Target, a bacterial acyl-CoA thioesterase (possibly one domain of it): MGVVYYANYLVWFEVGRADLMRALGRTYRQLEEDGVILPVIEAHCEYRQPARYDEEIEIRTTGEVLSPVRMKFKYDVVRRVDGAPIASGHTMHAAVDPRGKPTRLPEDLRKAFS
Starting binder, a 74-residue minibinder: QPPARITIEFPPLSEEKKEQILRAVRPVLERFARENGNVGFTLYFEGDTLEIVRPASDRLLRDIGDAVAEVLSQ

Predicted complex (target, then binder):
Amino acid sequence: MGVVYYANYLVWFEVGRADLMRALGRTYRQLEEDGVILPVIEAHCEYRQPARYDEEIEIRTTGEVLSPVRMKFKYDVVRRVDGAPIASGHTMHAAVDPRGKPTRLPEDLRKAFS
Amino acid sequence: QPPARITIEFPPLSEEKKEQILRAVRPVLERFARENGNVGFTLYFEGDTLEIVRPASDRLLRDIGDAVAEVLSQ
């Protein structure tokens, strides 16, 4: 029985998203160097329960390309030992160039998340 | 650009807790608005879901999340 707490689950979503991109050989910095920025345009977070201090948390993140210029990430934050839901949600992102004009997602991302 | 939208759904909250969340989040949105050309925003609860219309950014998401976590940890 551990102490429970509410965390900044939106930060945990960002961690999961960054980790997923890194696993594909990308960072947001590398995308920006290629002329692609992915600002968030929508976010949804469901607080299901507080986290427990003495239990390990897993952030499960998946990605989906919705169009040549739009991506969606889904998040499931769970307690590792039993998979109990802590938080869930999604973010929507639009690919833009440094001037804010819509631009195409790189081909490797489109292939990885198709 | 289309207006951004942020929604945060909670387990059942008392009206007092909802008021505390609004009081904690509004200054975050007001700062963001001032720093970004006085963009407008809408902030309200619909049931147990916090609704924020217009501004979104990773920085804003982090700041909103911090404000909410602080209220819920009281």

Nothing here was measured: the structures are modelled, and each verdict on binding is a prediction based on how a model scores the interface.

The site centered on a target strand, I41 to Y47, flanked by the helical residues L10, V11, E14 and R17 and by a loop holding Y6 and N8. The binder laid its first strand along the target strand, with the backbones of R5, T7 and E9 hydrogen-bonding to those of I41, A43, C45 and Y47. Its second helix added L61 against V40 and A43, V68 and L72 against Y47, and two charged residues: D58 paired with R17, and R62 with E14. Each round below was tried on the best design so far, the baseline.

### Round 1: T7W, F10L, S57K

The swaps were T7W in the first strand, F10L in the loop after it and S57K just before the second helix. Together they were far inferior to the baseline by the score, and the baseline stayed. T7 had hydrogen-bonded through its side chain to the target's H44 and to the backbone of A43. W7 kept the strand pairing but lost those bonds, lying against E42, A43, H44 and H90 instead. L10 still touched Y47, without an aromatic ring, and K57 touched nothing steadily. A bulky, less polar side chain at 7 may have cost the most, but the round can't separate the three.

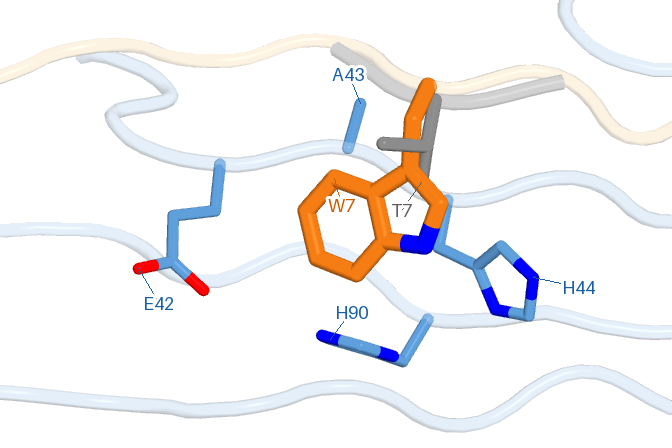
T7W in close-up, with the old side chain gray, the new one orange and the target's E42, A43, H44 and H90 blue. These views use one predicted model apiece and draw its polar contacts as dashes; the text goes by what most predictions agree on, which may be fewer bonds.

### Round 2: A4M

This lone swap put a longer side chain near the start of the first strand. A4M was predicted to diminish binding, and the baseline stayed. A4 had rested on the target's I41; M4 reached V40 as well. The extra contact did not pay, perhaps because a long, flexible side chain is costly to hold in place.

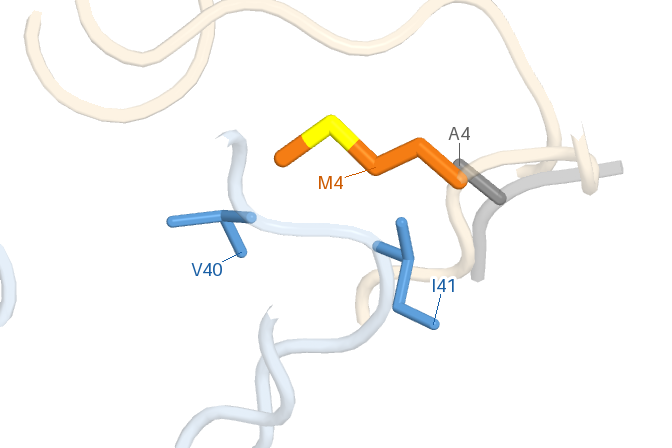
A4M beside the target's V40 and I41.

### Round 3: E9I

Here an acid in the first strand became a greasy, branched residue. E9I scored level with the baseline, which was kept. E9 sat close to the target's E46, a like charge. I9 removed that clash, touched H44 and E46, and left the backbone bonds to C45 and Y47 intact. However, the binder's T7 lost its side-chain bonds to H44 and the A43 backbone, so gain and loss may have cancelled.

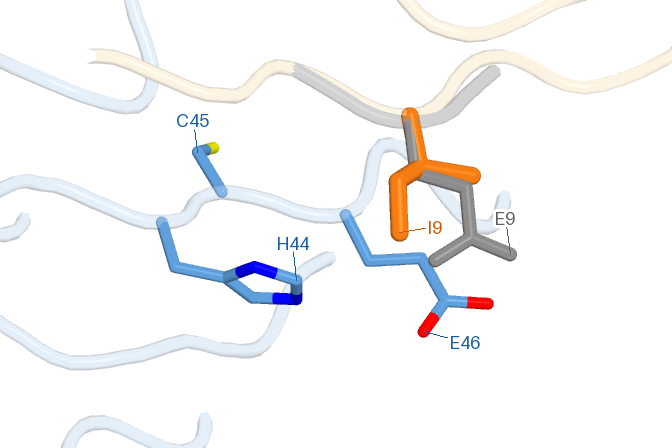
E9I beside the target's H44, C45 and E46.

### Round 4: I8L, E9D

Two neighbors in the first strand changed, each to a close relative. The pair outperformed the baseline in silico and became the new baseline. L8 kept I8's contact with the target's Y47 and added L10. D9 kept the strand pairing and gained a hydrogen bond to H44. A shorter acid that could bond to H44 is a plausible reason, though the swaps were not tested apart.

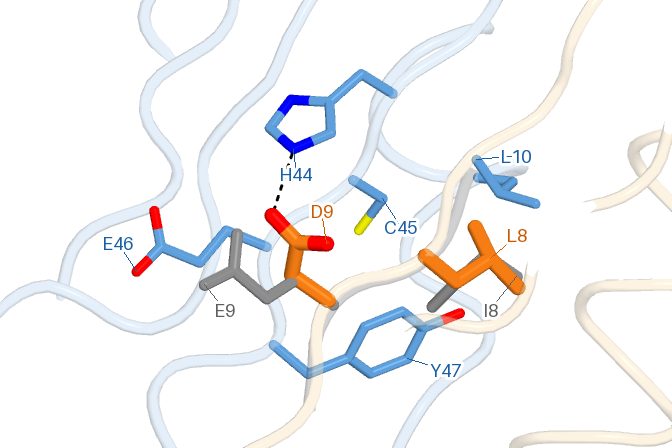
E9D and I8L beside the target's L10, H44, C45, E46 and Y47.

### Round 5: A4L, L8Q

One swap enlarged position 4, and the other made position 8 polar. The combination was computed to be strongly unfavorable, so both were dropped. L4 spread over the target's V40, I41 and E42. Q8 gained a hydrogen bond to Y47 but lost L10, and the salt bridge from the binder's D58 to R17 disappeared. A polar side chain probably suited greasy L10 poorly, though A4L may share the blame.

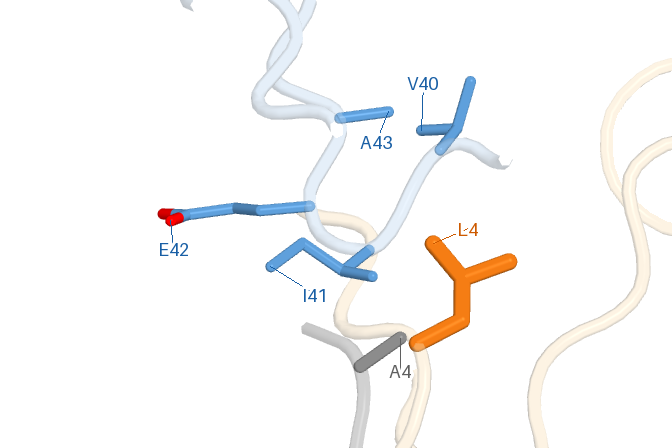
A4L beside the target's V40, I41, E42 and A43.

### Round 6: T7S, F45M, S73N

These swaps fell in the first strand, the second strand and the end of the second helix. As a set they were superior by the score, and all three were carried forward. S7 kept T7's backbone bonds to the target's A43 and C45. M45, like F45, had no steady target contact. N73 kept S73's side-chain bond to the backbone of Y6 and also rested against that residue. The larger amide may have helped there, but nothing isolates it.

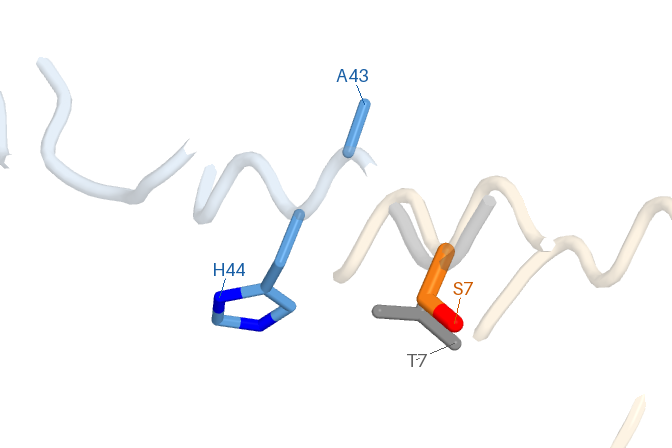
T7S beside the target's A43 and H44.

### Round 7: D58L

A single swap replaced an acid in the second helix with leucine. D58L was predicted to diminish binding greatly, and it was rejected. D58 had formed a salt bridge with the target's R17, despite sitting near the like-charged E14. L58 touched only E14. Since nothing else changed, losing the charge partner of R17 is the likeliest reason.

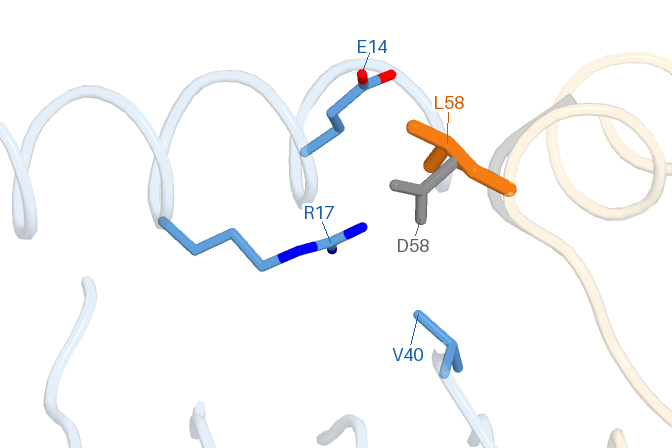
D58L beside the target's E14, R17 and V40.

### Round 8: F10L, V68N

Both swaps altered side chains resting on the target's Y47, one from the loop and one from the second helix. The pair underperformed the baseline by a wide margin in silico, and the baseline stood. L10 still touched Y47, and N68 exchanged greasy contact for a hydrogen bond to it. Less aromatic and greasy surface against Y47 may explain the drop, but the two effects can't be split.

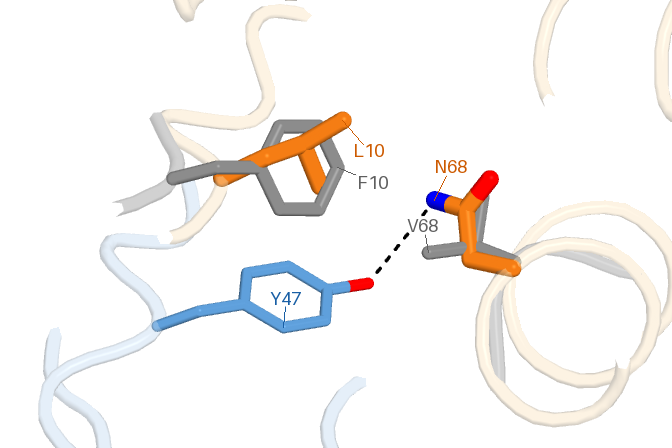
F10L and V68N beside the target's Y47.

### Round 9: D66S

This swap shortened a polar residue in the second helix. D66S made no real difference by the score, and D66 was retained. D66 had hydrogen-bonded to the target's N8, while S66 only grazed it. That bond seems to have been worth little in the prediction.

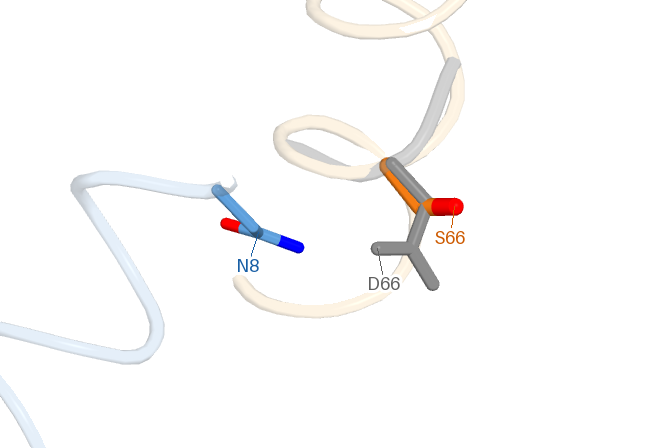
D66S beside the target's N8.

### Round 10: D9N, R62I, G65P

One strand residue and two helix residues changed together. The outcome was neutral in silico, so none was kept. N9 lost the bond to the target's H44, while S7 gained bonds to it. I62 kept its backbone bond to N8 but gave up the salt bridge with E14 and the contact with V11. P65 rested more firmly on N8 and L10. Gains and losses may have balanced, which leaves each swap's own effect unknown.

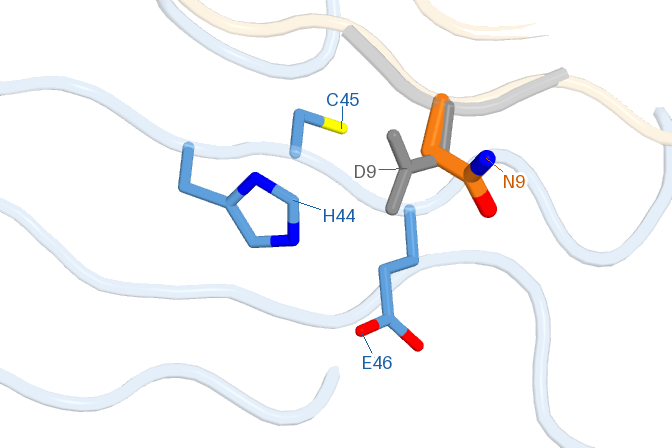
D9N beside the target's H44, C45 and E46.

### Round 11: Q1E, P2L

The two swaps sat at the loose front end of the binder. They were computed to be neither favorable nor unfavorable, and the baseline remained. Q1 had only brushed the target's I41, and E1 lost even that. L2 settled on I41, where P2 had made slight contact with I41 and R70. One more greasy contact at this edge apparently added little.

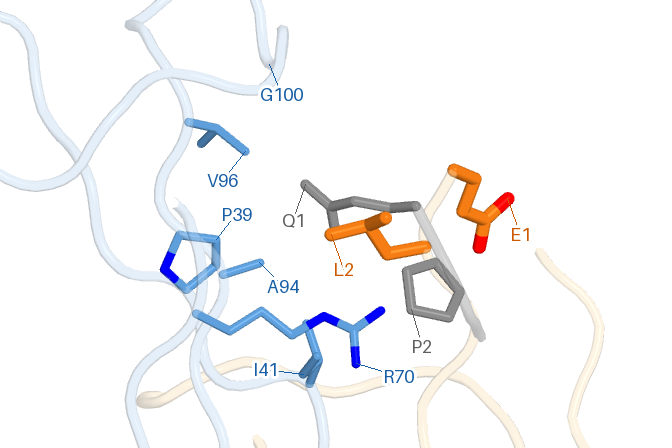
P2L and Q1E beside target residues including P39, I41, R70 and V96.

### Round 12: L8W

A single swap placed a large aromatic at position 8. L8W was far inferior by the score, and L8 stayed. W8 held on to the target's L10 and Y47 and added C45, but the binder's L61 came off A43 and V68 came off Y47. The ring was probably too big, costing the helix contacts that L8 had allowed.

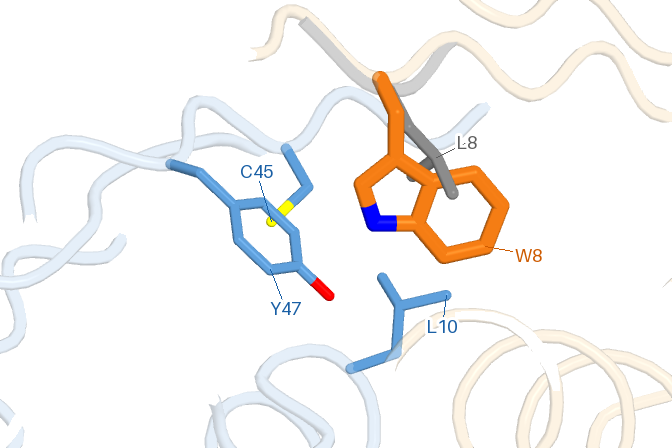
L8W beside the target's L10, C45 and Y47.

### Round 13: I6E, S7D

Two adjacent strand residues became acids. The double swap was predicted to diminish binding severely, and it was discarded. I6 had rested on the target's A43, and S7 had paired with A43 and C45; E6 and D7 kept none of this. The binder shifted, so that its D48 paired with Y47 and its T49 touched E46. Two added negative charges probably suited this strand badly, though either could have been the main cause.

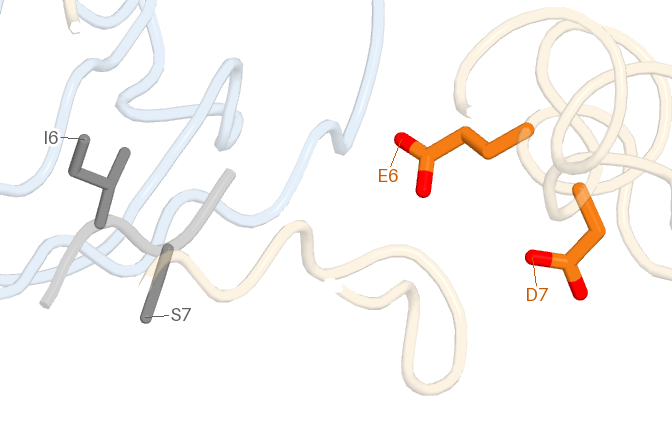
S7D and I6E, with the old binder laid onto the new pose and no target residue close enough to be drawn.

### Round 14: L8Y, S57E

Position 8 received a smaller aromatic, alongside an acid at the edge of the second helix. The pair was inferior by the score, and the baseline held. Y8 touched the target's L10, C45 and Y47, but L61 again lost A43. E57 lacked the faint contact S57 had with V40. Size at position 8 is again a reasonable suspect, with S57E not excluded.

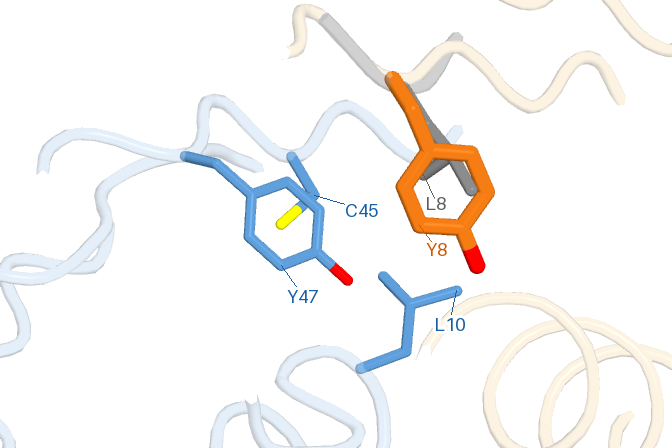
L8Y beside the target's L10, C45 and Y47.

### Round 15: A4I, F10I, V68W

Three greasy residues were exchanged for others of different size or shape. The set was computed to be highly unfavorable, and the baseline was unchanged. The model could not place this binder with confidence, so its contacts can't be read. Before, A4 had rested on the target's I41, and F10 and V68 on Y47. The three swaps together may have spoiled the fit, but no single one can be blamed.

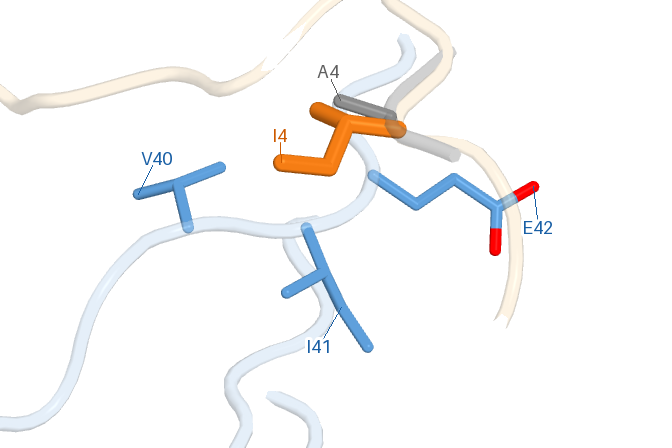
A4I beside the target's V40, I41 and E42.

### Round 16: G65K

A lone swap gave the second helix a long, charged side chain where it had none. G65K underperformed drastically in silico, and G65 was kept. The model again gave no dependable placement. G65 had lain just beside the target's N8 and L10, so a bulky lysine probably had too little room.

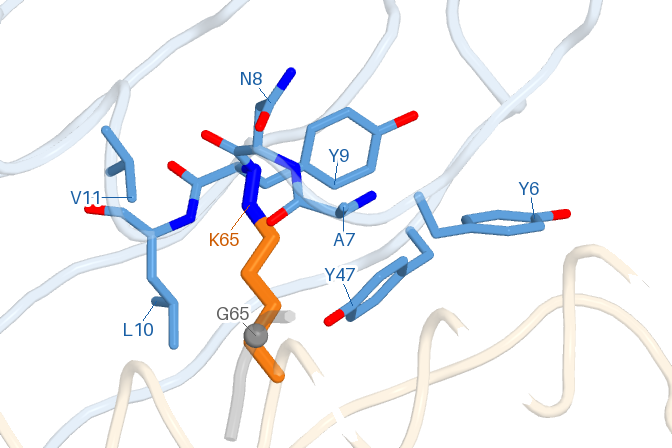
G65K beside target residues including N8, L10, V11 and Y47.

### Round 17: F32H

The swap fell in the first helix, away from the interface. F32H was predicted to boost binding and was carried forward. Neither F32 nor H32 touched the target steadily, so the contacts do not explain the gain.

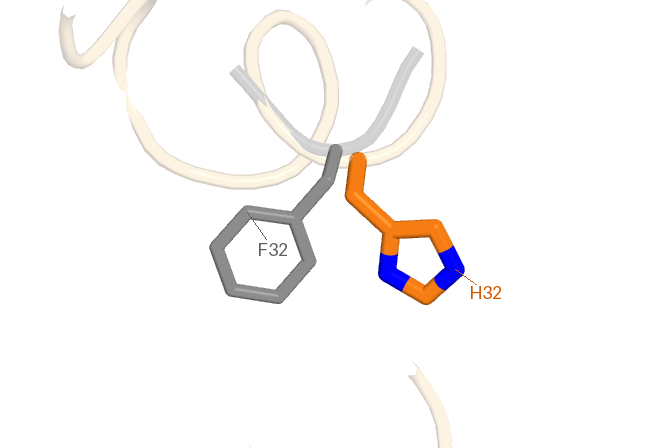
F32H, with no target residue close enough to be drawn.

### The final design

The baseline after round 17 was the best design overall, far superior to the start by the score. It carried T7S, I8L, E9D, F32H, F45M and S73N.

Final binder: QPPARISLDFPPLSEEKKEQILRAVRPVLERHARENGNVGFTLYMEGDTLEIVRPASDRLLRDIGDAVAEVLNQ

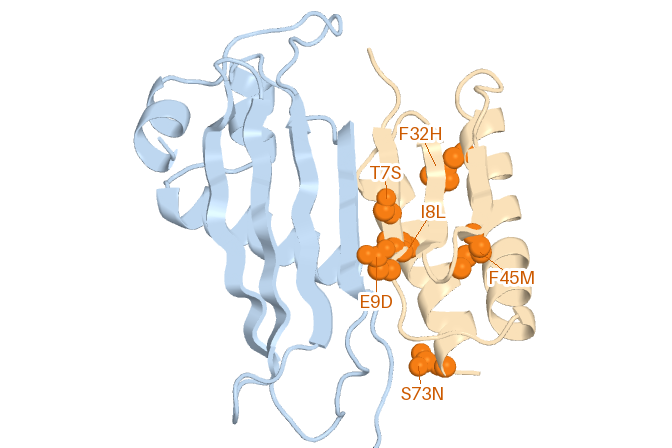
The whole final complex, with the target pale blue, the binder pale orange and the side chains that differ from the start as orange spheres.

### What this target wants from a binder

The predictions favor a strand paired with the target's I41 to Y47, backed by a helix. At position 4, keep the side chain small: methionine alone did worse, and leucine and isoleucine did far worse in company. Position 6 appears to want a greasy residue and position 7 a small polar one, though both were tested only in groups. Position 8 favors leucine, which suits L10 and Y47; tryptophan alone was far worse, and tyrosine and glutamine also fell short in pairs. Position 9 did well with aspartate, but isoleucine matched glutamate there, so a charge is not essential.

Around Y47, keep phenylalanine at 10 and valine at 68; every change there came in a group that did far worse. In the helix, keep the acid at 58 for R17, the clearest charge requirement. Arginine at 62 pairs with E14, yet its loss within a neutral group leaves its value open. Avoid a long charged side chain at 65. Position 66 tolerates change, and asparagine at 73 is promising but was not isolated. Finally, F32H is a reminder that a swap away from the interface can change the prediction for reasons the contacts do not show.